# Mutations in a nanobody directed at a gls24 homolog

The target was the stress response regulator gls24 homolog from Lactobacillaceae.

Target sequence: MDKQPEATQTIIFDDMVLEKIAGKTASEVDGVLSLQGNLIDNLSDRLTESDRPQSGVDIELDDQQKTVAIELDAILEYGKRAEEILTKVTSKITSAVTTMTGYRVFEVKLRVKDMLTKDEWQQRQQSSRSKKKKDD

Starting nanobody, numbered sequentially along the chain: EVQLVESGGGLVQPGGSLTLSCAASGFTFRPPRLAWYRQAPGKKRELVAGIRILGKTSYMDSVKGRFTISRDNAKNSVYLQMNSLRAEDTAVYYCAAGVTLRGDDYDYWGQGTLVTVSS

In silico complex, binder last:
Amino acid sequence: MDKQPEATQTIIFDDMVLEKIAGKTASEVDGVLSLQGNLIDNLSDRLTESDRPQSGVDIELDDQQKTVAIELDAILEYGKRAEEILTKVTSKITSAVTTMTGYRVFEVKLRVKDMLTKDEWQQRQQSSRSKKKKDD
Amino acid sequence: EVQLVESGGGLVQPGGSLTLSCAASGFTFRPPRLAWYRQAPGKKRELVAGIRILGKTSYMDSVKGRFTISRDNAKNSVYLQMNSLRAEDTAVYYCAAGVTLRGDDYDYWGQGTLVTVSS
Repeated sequence: MDKQPEATQTIIFDDMVLEKIAGKTASEVDGVLSLQGNLIDNLSDRLTESDRPQSGVDIELDDQQKTVAIELDAILEYGKRAEEILTKVTSKITSAVTTMTGYRVFEVKLRVKDMLTKDEWQQRQQSSRSKKKKDD
Repeated sequence: EVQLVESGGGLVQPGGSLTLSCAASGFTFRPPRLAWYRQAPGKKRELVAGIRILGKTSYMDSVKGRFTISRDNAKNSVYLQMNSLRAEDTAVYYCAAGVTLRGDDYDYWGQGTLVTVSS
């Protein structure tokens, strides 16, 4: 018996990788204004929190079964249909997760934290930017 | 509307076994977290075991190896198999359900079922 197995290869994904995939994918869906998992808002440092963990996304991984369950807390655009947004988000997240990691998405749950008009969202974003204007 | 109903409690001798069951009704989704707590007279309620939606479990140290939590997502039910029972396991056992994937808080609670371990 002289055949030796090839070196074992293993990829382990940290929760934050799956959170980032899901968060970026969901944020690109029309009707999703923001993901919001806690009260990190205009009180945060105006230097931006772009490198922060994906707030508003929770996941559970099963590395043996290669499955993931995903929960999103989101602010949606007023007047859009939440069921249609969930369908699009689920489809896109499933595709991205499968393509990038090979994991199967068990469930996507969407918790709608608020629904804002585009004007209300712009006002929130402009108020945040106003607080950043110190030296420019 | 949401109800958690425990069953399976009773009197058992030390070294014996019991299976607790909890049927959850009224949920429009599968609860992401299910757990068993217990409270003995004069003591604080304590987490005994938890199970997440994909089946990941956790146990308090004193029950590891003796208790097994499981869930049936099709029935929205959670179970606690208790083996090698000891007198200190005597308590009212509560089923709890959390509606988020993560967190220490539980949003719904059952009425409790009494487990007495005595000679």

All structures, and every judgment that a mutation strengthened, weakened or preserved binding, were computed rather than measured.

1. The first candidate changed V to P at position 99, in the binder's CDR3 loop, where valine made backbone hydrogen bonds to target K109 and R111. With this mutation, predicted affinity climbed. P99 kept only the bond to R111, and binder R30 lost its salt bridge to target E107, but G55 and K56 in CDR2 gained backbone hydrogen bonds to target E60. The benefit may therefore have come indirectly, from better seating of CDR2. This candidate became the working design.

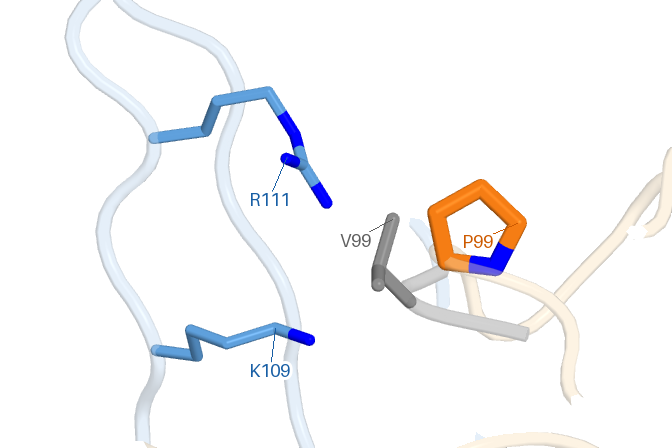
V to P at position 99 beside target K109 and R111, with the old side chain gray, the new one orange and target residues blue. The close-ups each come from a single predicted structure, whose polar contacts are dashed; some don't hold up in repeat predictions, and the text doesn't count them.

2. Two CDR2 mutations came together, R to S at position 52 and K to R at position 56. Both old residues rested against target E60, and K56 also made a backbone hydrogen bond to it. Introducing the pair lowered predicted binding. S52 hydrogen-bonded to E60, but R56 only grazed the target, binder G55 lost its bond to E60, and binder L54 lost contact with target D62 and V68. A loosened CDR2 probably explained the decline, and neither mutation was kept.

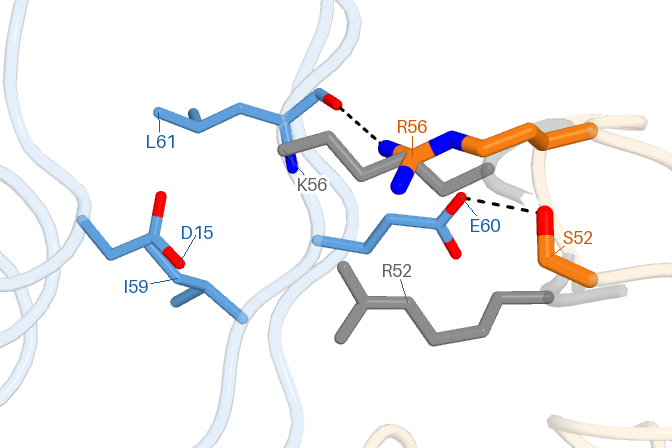
R to S at position 52 and K to R at position 56, with target I59, E60 and L61.

3. This candidate combined I to V at position 53 with K to S at position 56. Both CDR2 residues made backbone hydrogen bonds to target E60, and I53 lay against target F106. The calculation suggested essentially unchanged binding. The backbone bonds survived, V53 lost the F106 contact, S56 added a hydrogen bond to E60, and binder R30 gained a backbone bond to target K109. Gains and losses may have cancelled, and the working design stood.

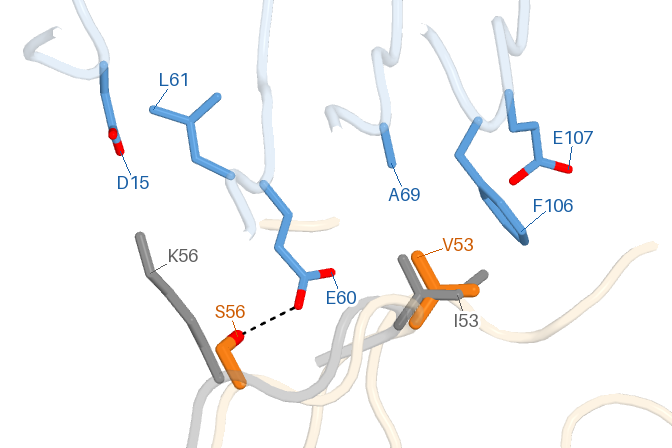
I to V at position 53 and K to S at position 56, with target E60 and F106.

4. The mutation L to H at position 54 replaced a CDR2 leucine that made a backbone hydrogen bond to target E60 and nestled among E60, D62, V68, A69 and F106. With histidine on the binder, predicted binding was far below that of the working design. No reliable bound structure emerged, and the mutation was dropped. A polar ring probably suited the largely nonpolar patch less well than leucine did.

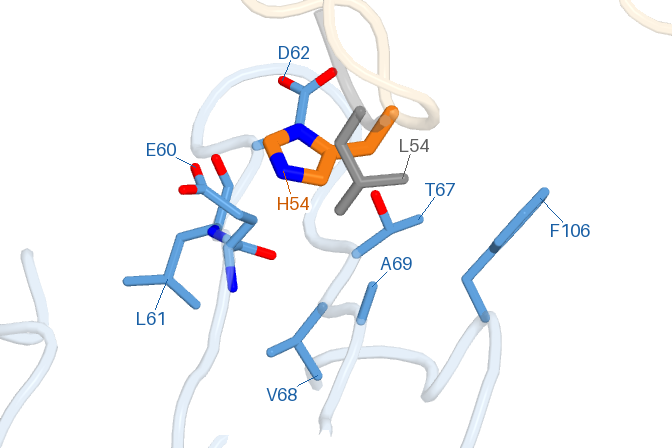
L to H at position 54, with target E60, D62, V68, A69 and F106.

5. Next came L to R at position 54, on that same patch, and T to E at position 100, where the CDR3 threonine touched target E71. The resulting candidate was predicted to be a much looser binder than the working design and was discarded. Its placement on the target was uncertain. Burying arginine's charge or bringing glutamate near the acidic E71 could each have been costly.

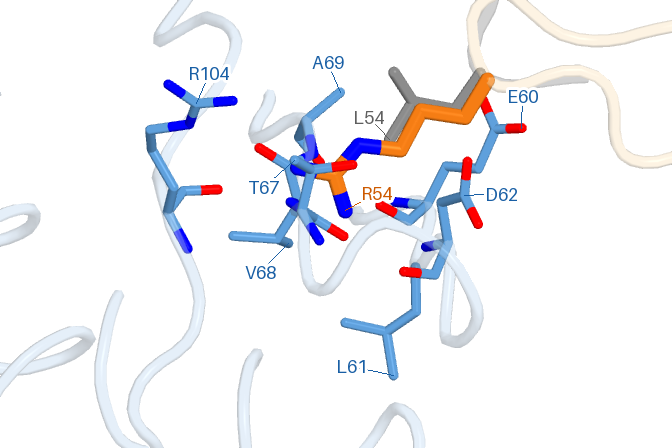
L to R at position 54, overlaid on the earlier design's pose, with target E60, D62, V68 and A69.

6. This candidate carried R to L at position 30, in CDR1, and R to K at position 52. Binder R30 had no persistent target contact, while binder R52 leaned on target E60. Where both mutations were made, modelled affinity rose. L30 brushed target F106 and K109, K52 stayed against E60, and binder R102 traded a salt bridge with target E19 for a hydrogen bond to target Q54. Leucine may have been a better neighbor for the aromatic F106, although its effect was not isolated. Both mutations entered the working design.

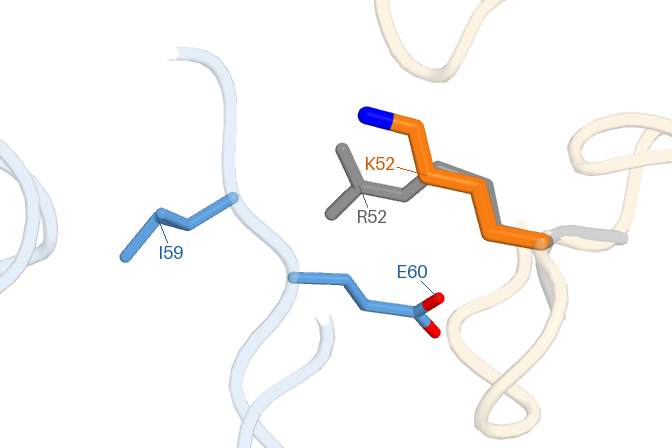
R to K at position 52, with target I59 and E60.

7. The mutations F to Q at position 29 and K to N at position 52 replaced a CDR1 ring lying against target K109 and a lysine lying against target E60. Introducing them sharply lowered predicted binding, and neither was retained. The complex could not be modelled with confidence. Losing the aromatic surface, the positive charge near E60, or both may have been responsible.

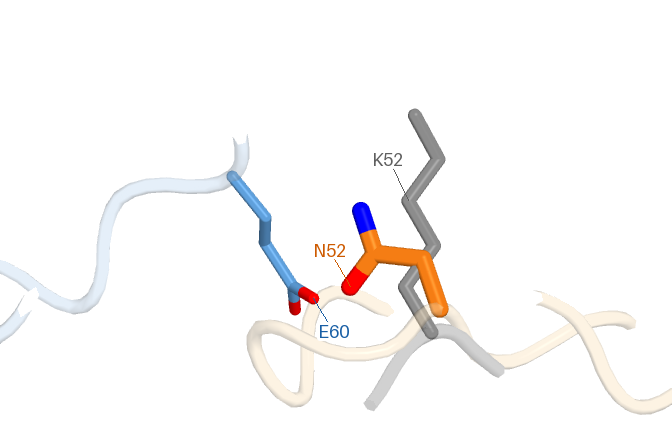
K to N at position 52, overlaid on the earlier design's pose, with target E60.

8. In CDR3, L to F at position 101 altered a residue that touched target D58, I59 and E71 and made a backbone hydrogen bond to E71. Computation suggested much poorer binding. Yet F101 kept those contacts and also reached target E60, A69 and I70, while binder R102 regained its salt bridge to target E19. The contacts did not explain the loss, though the rigid ring may have crowded the site. Leucine stayed.

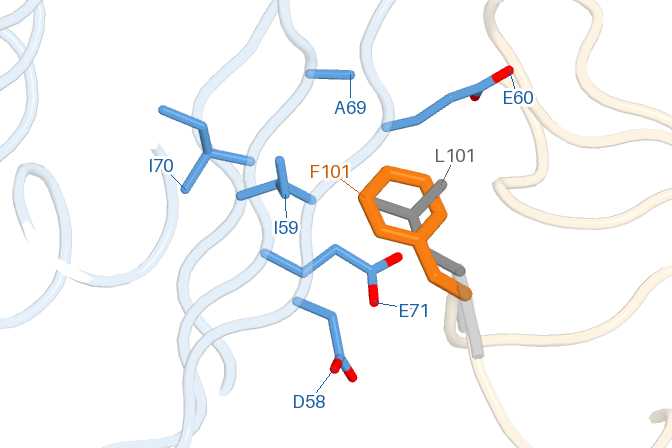
L to F at position 101, with target D58, I59, E60, A69, I70 and E71.

9. This candidate paired L to K at position 54 with R to Y at position 102. Binder L54 occupied its patch, now including target T67. R102, in CDR3, formed a salt bridge with target D58 and a hydrogen bond to target Q54, but lay near the like-charged target R52. With the pair in place, computed binding was far down, and both were rejected. No dependable pose was found. Any relief of repulsion was perhaps outweighed by losing the salt bridge or leucine's packing.

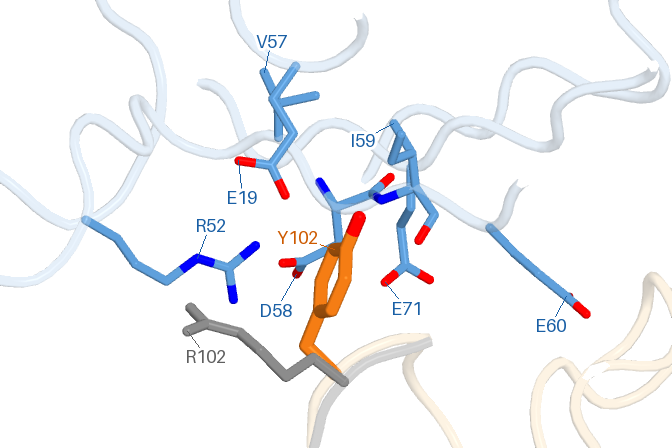
R to Y at position 102, overlaid on the earlier design's pose, with target E19, R52 and D58.

10. The mutation L to Y at position 54 put an aromatic residue where leucine met target V68, A69, F106 and their neighbors. The result was predicted to bind far more loosely than the working design and was set aside. It had no well-defined binding position. Tyrosine offers ample nonpolar surface, so its length and flat shape were plausible obstacles.

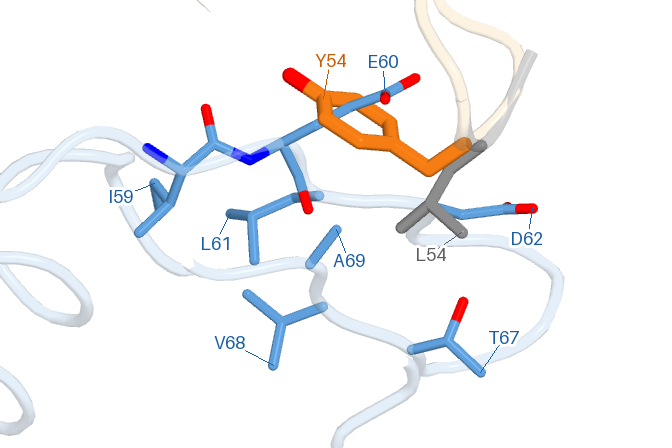
L to Y at position 54, overlaid on the earlier design's pose, with target E60, D62, T67, V68 and A69.

11. Another candidate changed L to W at position 54, again replacing the leucine seated between target E60 and F106. With tryptophan there, predicted affinity fell steeply, and the working design was unchanged. No trustworthy contacts could be assigned. Hydrophobic character alone appeared insufficient, and the large double ring probably could not reproduce leucine's fit.

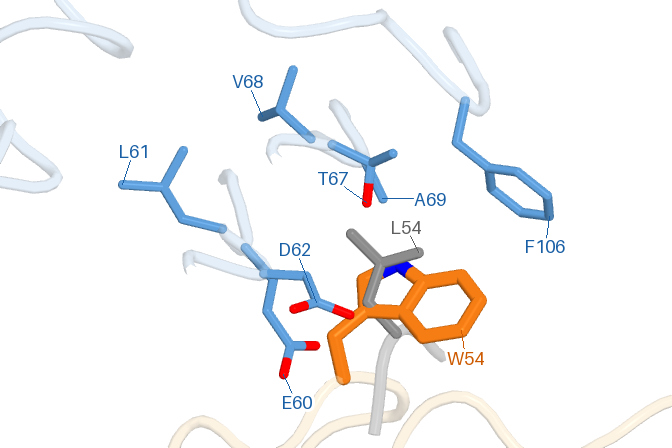
L to W at position 54, with target E60, V68, A69 and F106.

12. The mutations K to H at position 52 and R to N at position 102 replaced the binder's contact partners for target E60 and D58, respectively. Introducing them greatly reduced modelled binding, so neither was carried forward. The candidate found no convincing orientation. Removing two positive charges facing an acidic strand was a likely cause, but their separate contributions remained unknown.

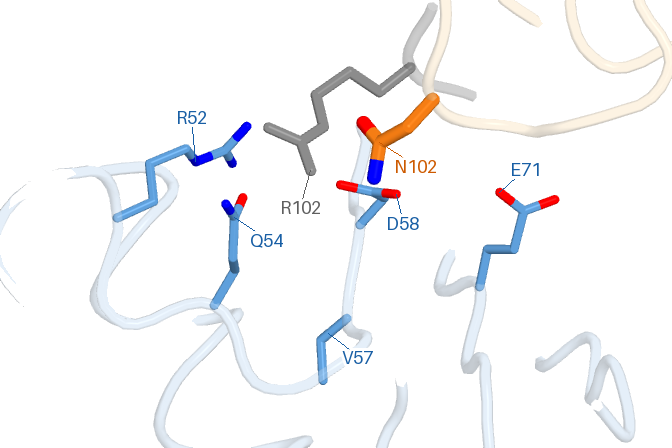
R to N at position 102, overlaid on the earlier design's pose, with target R52, Q54 and D58.

13. This candidate joined I to W at position 53 with P to K at position 99. Binder I53 touched target F106 and made a backbone bond to E60, while P99 made one to target R111. The prediction pointed to poorer binding. W53 spread further, onto target A69, E71, E107 and K109, the backbone bond at position 99 moved to K109, and binder R102 lost its bond to target Q54. The broader contact did not account for the decline; tryptophan's bulk or a lysine near basic target residues might have. Both were dropped.

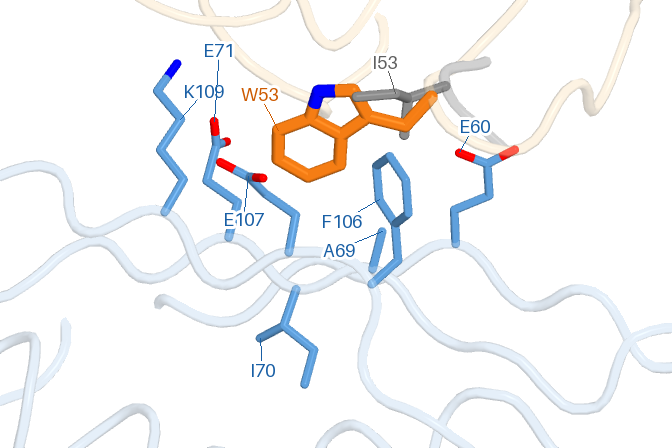
I to W at position 53, with target E60, A69, E71, F106, E107 and K109.

14. Next were P to S at position 32 and I to V at position 53. The CDR1 proline only skimmed target E71 and K109, while the isoleucine contacted target E60 and F106. With these on the binder, predicted binding was up. S32 hydrogen-bonded to E71 and K109, V53 preserved isoleucine's contacts, and binder L30 and P99 gained backbone bonds to K109. A small hydroxyl group plausibly suited the two charged target residues, although serine was not tested alone. Both mutations joined the working design.

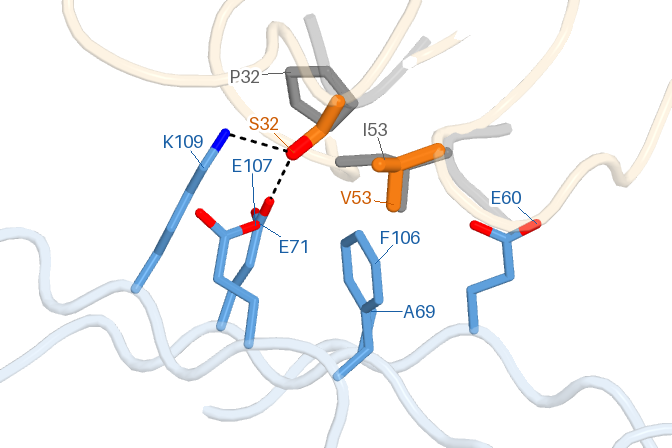
P to S at position 32 and I to V at position 53, with target E60, E71, F106 and K109.

15. The mutation P to E at position 99 replaced a proline whose contact was now a backbone hydrogen bond to target K109. The resulting candidate was predicted to bind about as tightly as the working design. E99 made the same bond, which suggested that the main chain mattered more here than proline's ring. The working design retained P99.

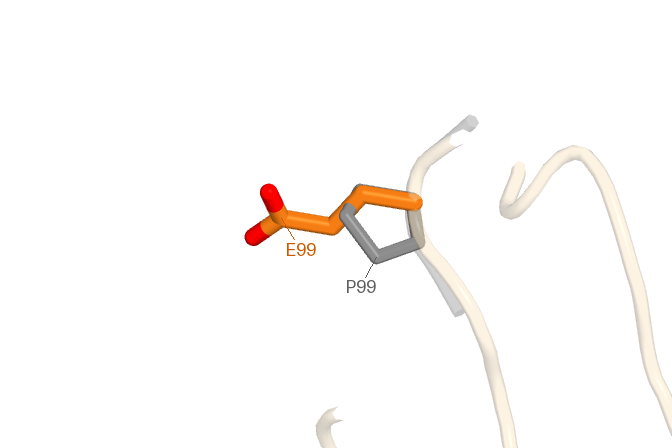
P to E at position 99, with no target residue close enough to be drawn.

16. This candidate carried L to W at position 30 and T to H at position 100. Binder L30 rested on target F106 and made a backbone bond to K109, while T100 lightly touched target E71 and R111. Where both were changed, computed affinity dropped sharply. H100 settled against E71 and R111, and binder F29 against K109, but W30 kept only a glancing contact with K109. Losing leucine's interactions may have been decisive, though histidine could have contributed. Neither was adopted.

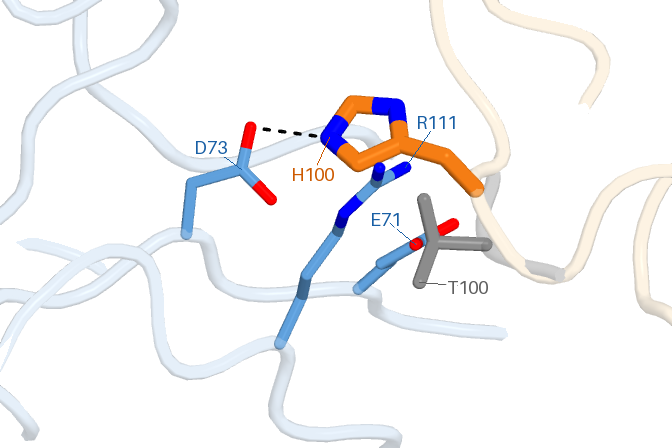
T to H at position 100, with the old binder overlaid on the new pose beside target E71, D73 and R111.

17. In CDR2, K to N at position 52 and L to N at position 54 replaced the lysine against target E60 and the leucine against target V68, A69 and F106. Introducing both lowered expected binding greatly, and they were discarded. No credible complex was obtained. Short, neutral, polar asparagine probably supplied neither lysine's charge nor leucine's nonpolar packing.

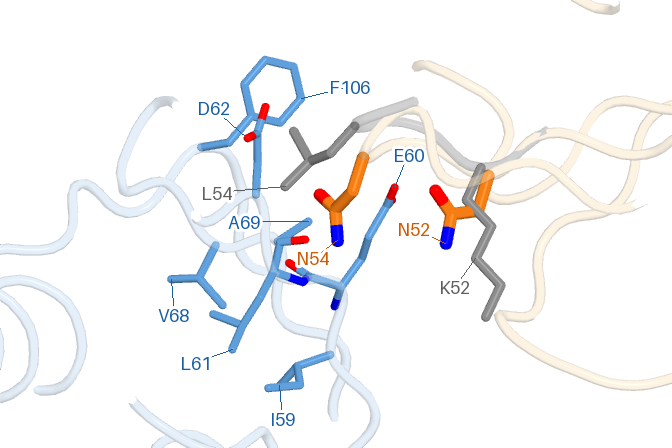
K to N at position 52 and L to N at position 54, overlaid on the earlier design's pose, with target E60, V68, A69 and F106.

18. The mutation L to Y at position 54 was revisited with S32 and V53 present, the leucine still occupying the same target patch. Modelling suggested much poorer binding, and leucine was retained. As with candidate 10, the bound position was unresolved, so the neighboring valine had apparently not made room for tyrosine.

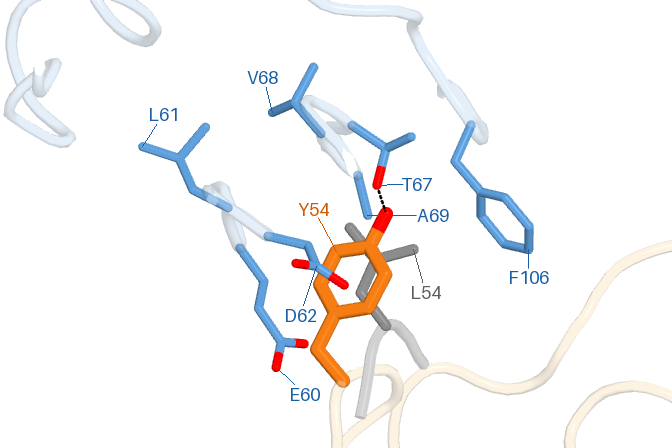
L to Y at position 54, with target E60, D62, T67, V68, A69 and F106.

The best design overall was candidate 14, predicted to bind far better than the starting nanobody and with a confidently modelled interface. It carried R to L at position 30, P to S at position 32, R to K at position 52, I to V at position 53 and V to P at position 99.

Final sequence: EVQLVESGGGLVQPGGSLTLSCAASGFTFLPSRLAWYRQAPGKKRELVAGIKVLGKTSYMDSVKGRFTISRDNAKNSVYLQMNSLRAEDTAVYYCAAGPTLRGDDYDYWGQGTLVTVSS

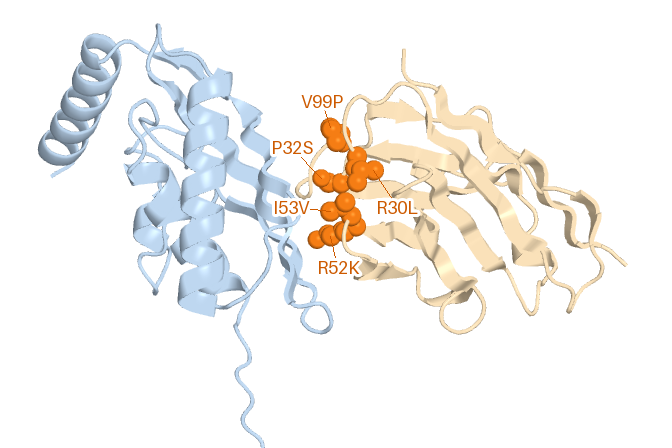
The whole final complex, with the target pale blue, the binder pale orange and side chains that differ from the start as orange spheres.

Against this target, the predictions favored a framework of backbone hydrogen bonds, from binder positions 53 to 56 to target E60, from position 101 to target E71, and from positions 30 and 99 to target K109. Around these they favored moderately sized aliphatic side chains. The clearest case was binder L54, on the patch around target V68, A69 and F106, where every replacement tried fared far worse. Leucine was also preferred to phenylalanine at position 101, while L30 and either valine or isoleucine at position 53 covered target F106.

The favored polar residues, all inferred from paired mutations, were serine at binder position 32 for target E71 and K109, and positive side chains at positions 52 and 102 for target E60 and D58. Position 99 accepted either proline or glutamate. The predictions argued against polar, charged or aromatic residues at position 54, against removing those positive charges, and against large rings at position 101 and, less certainly, positions 30 and 53, even when a ring touched more of the target.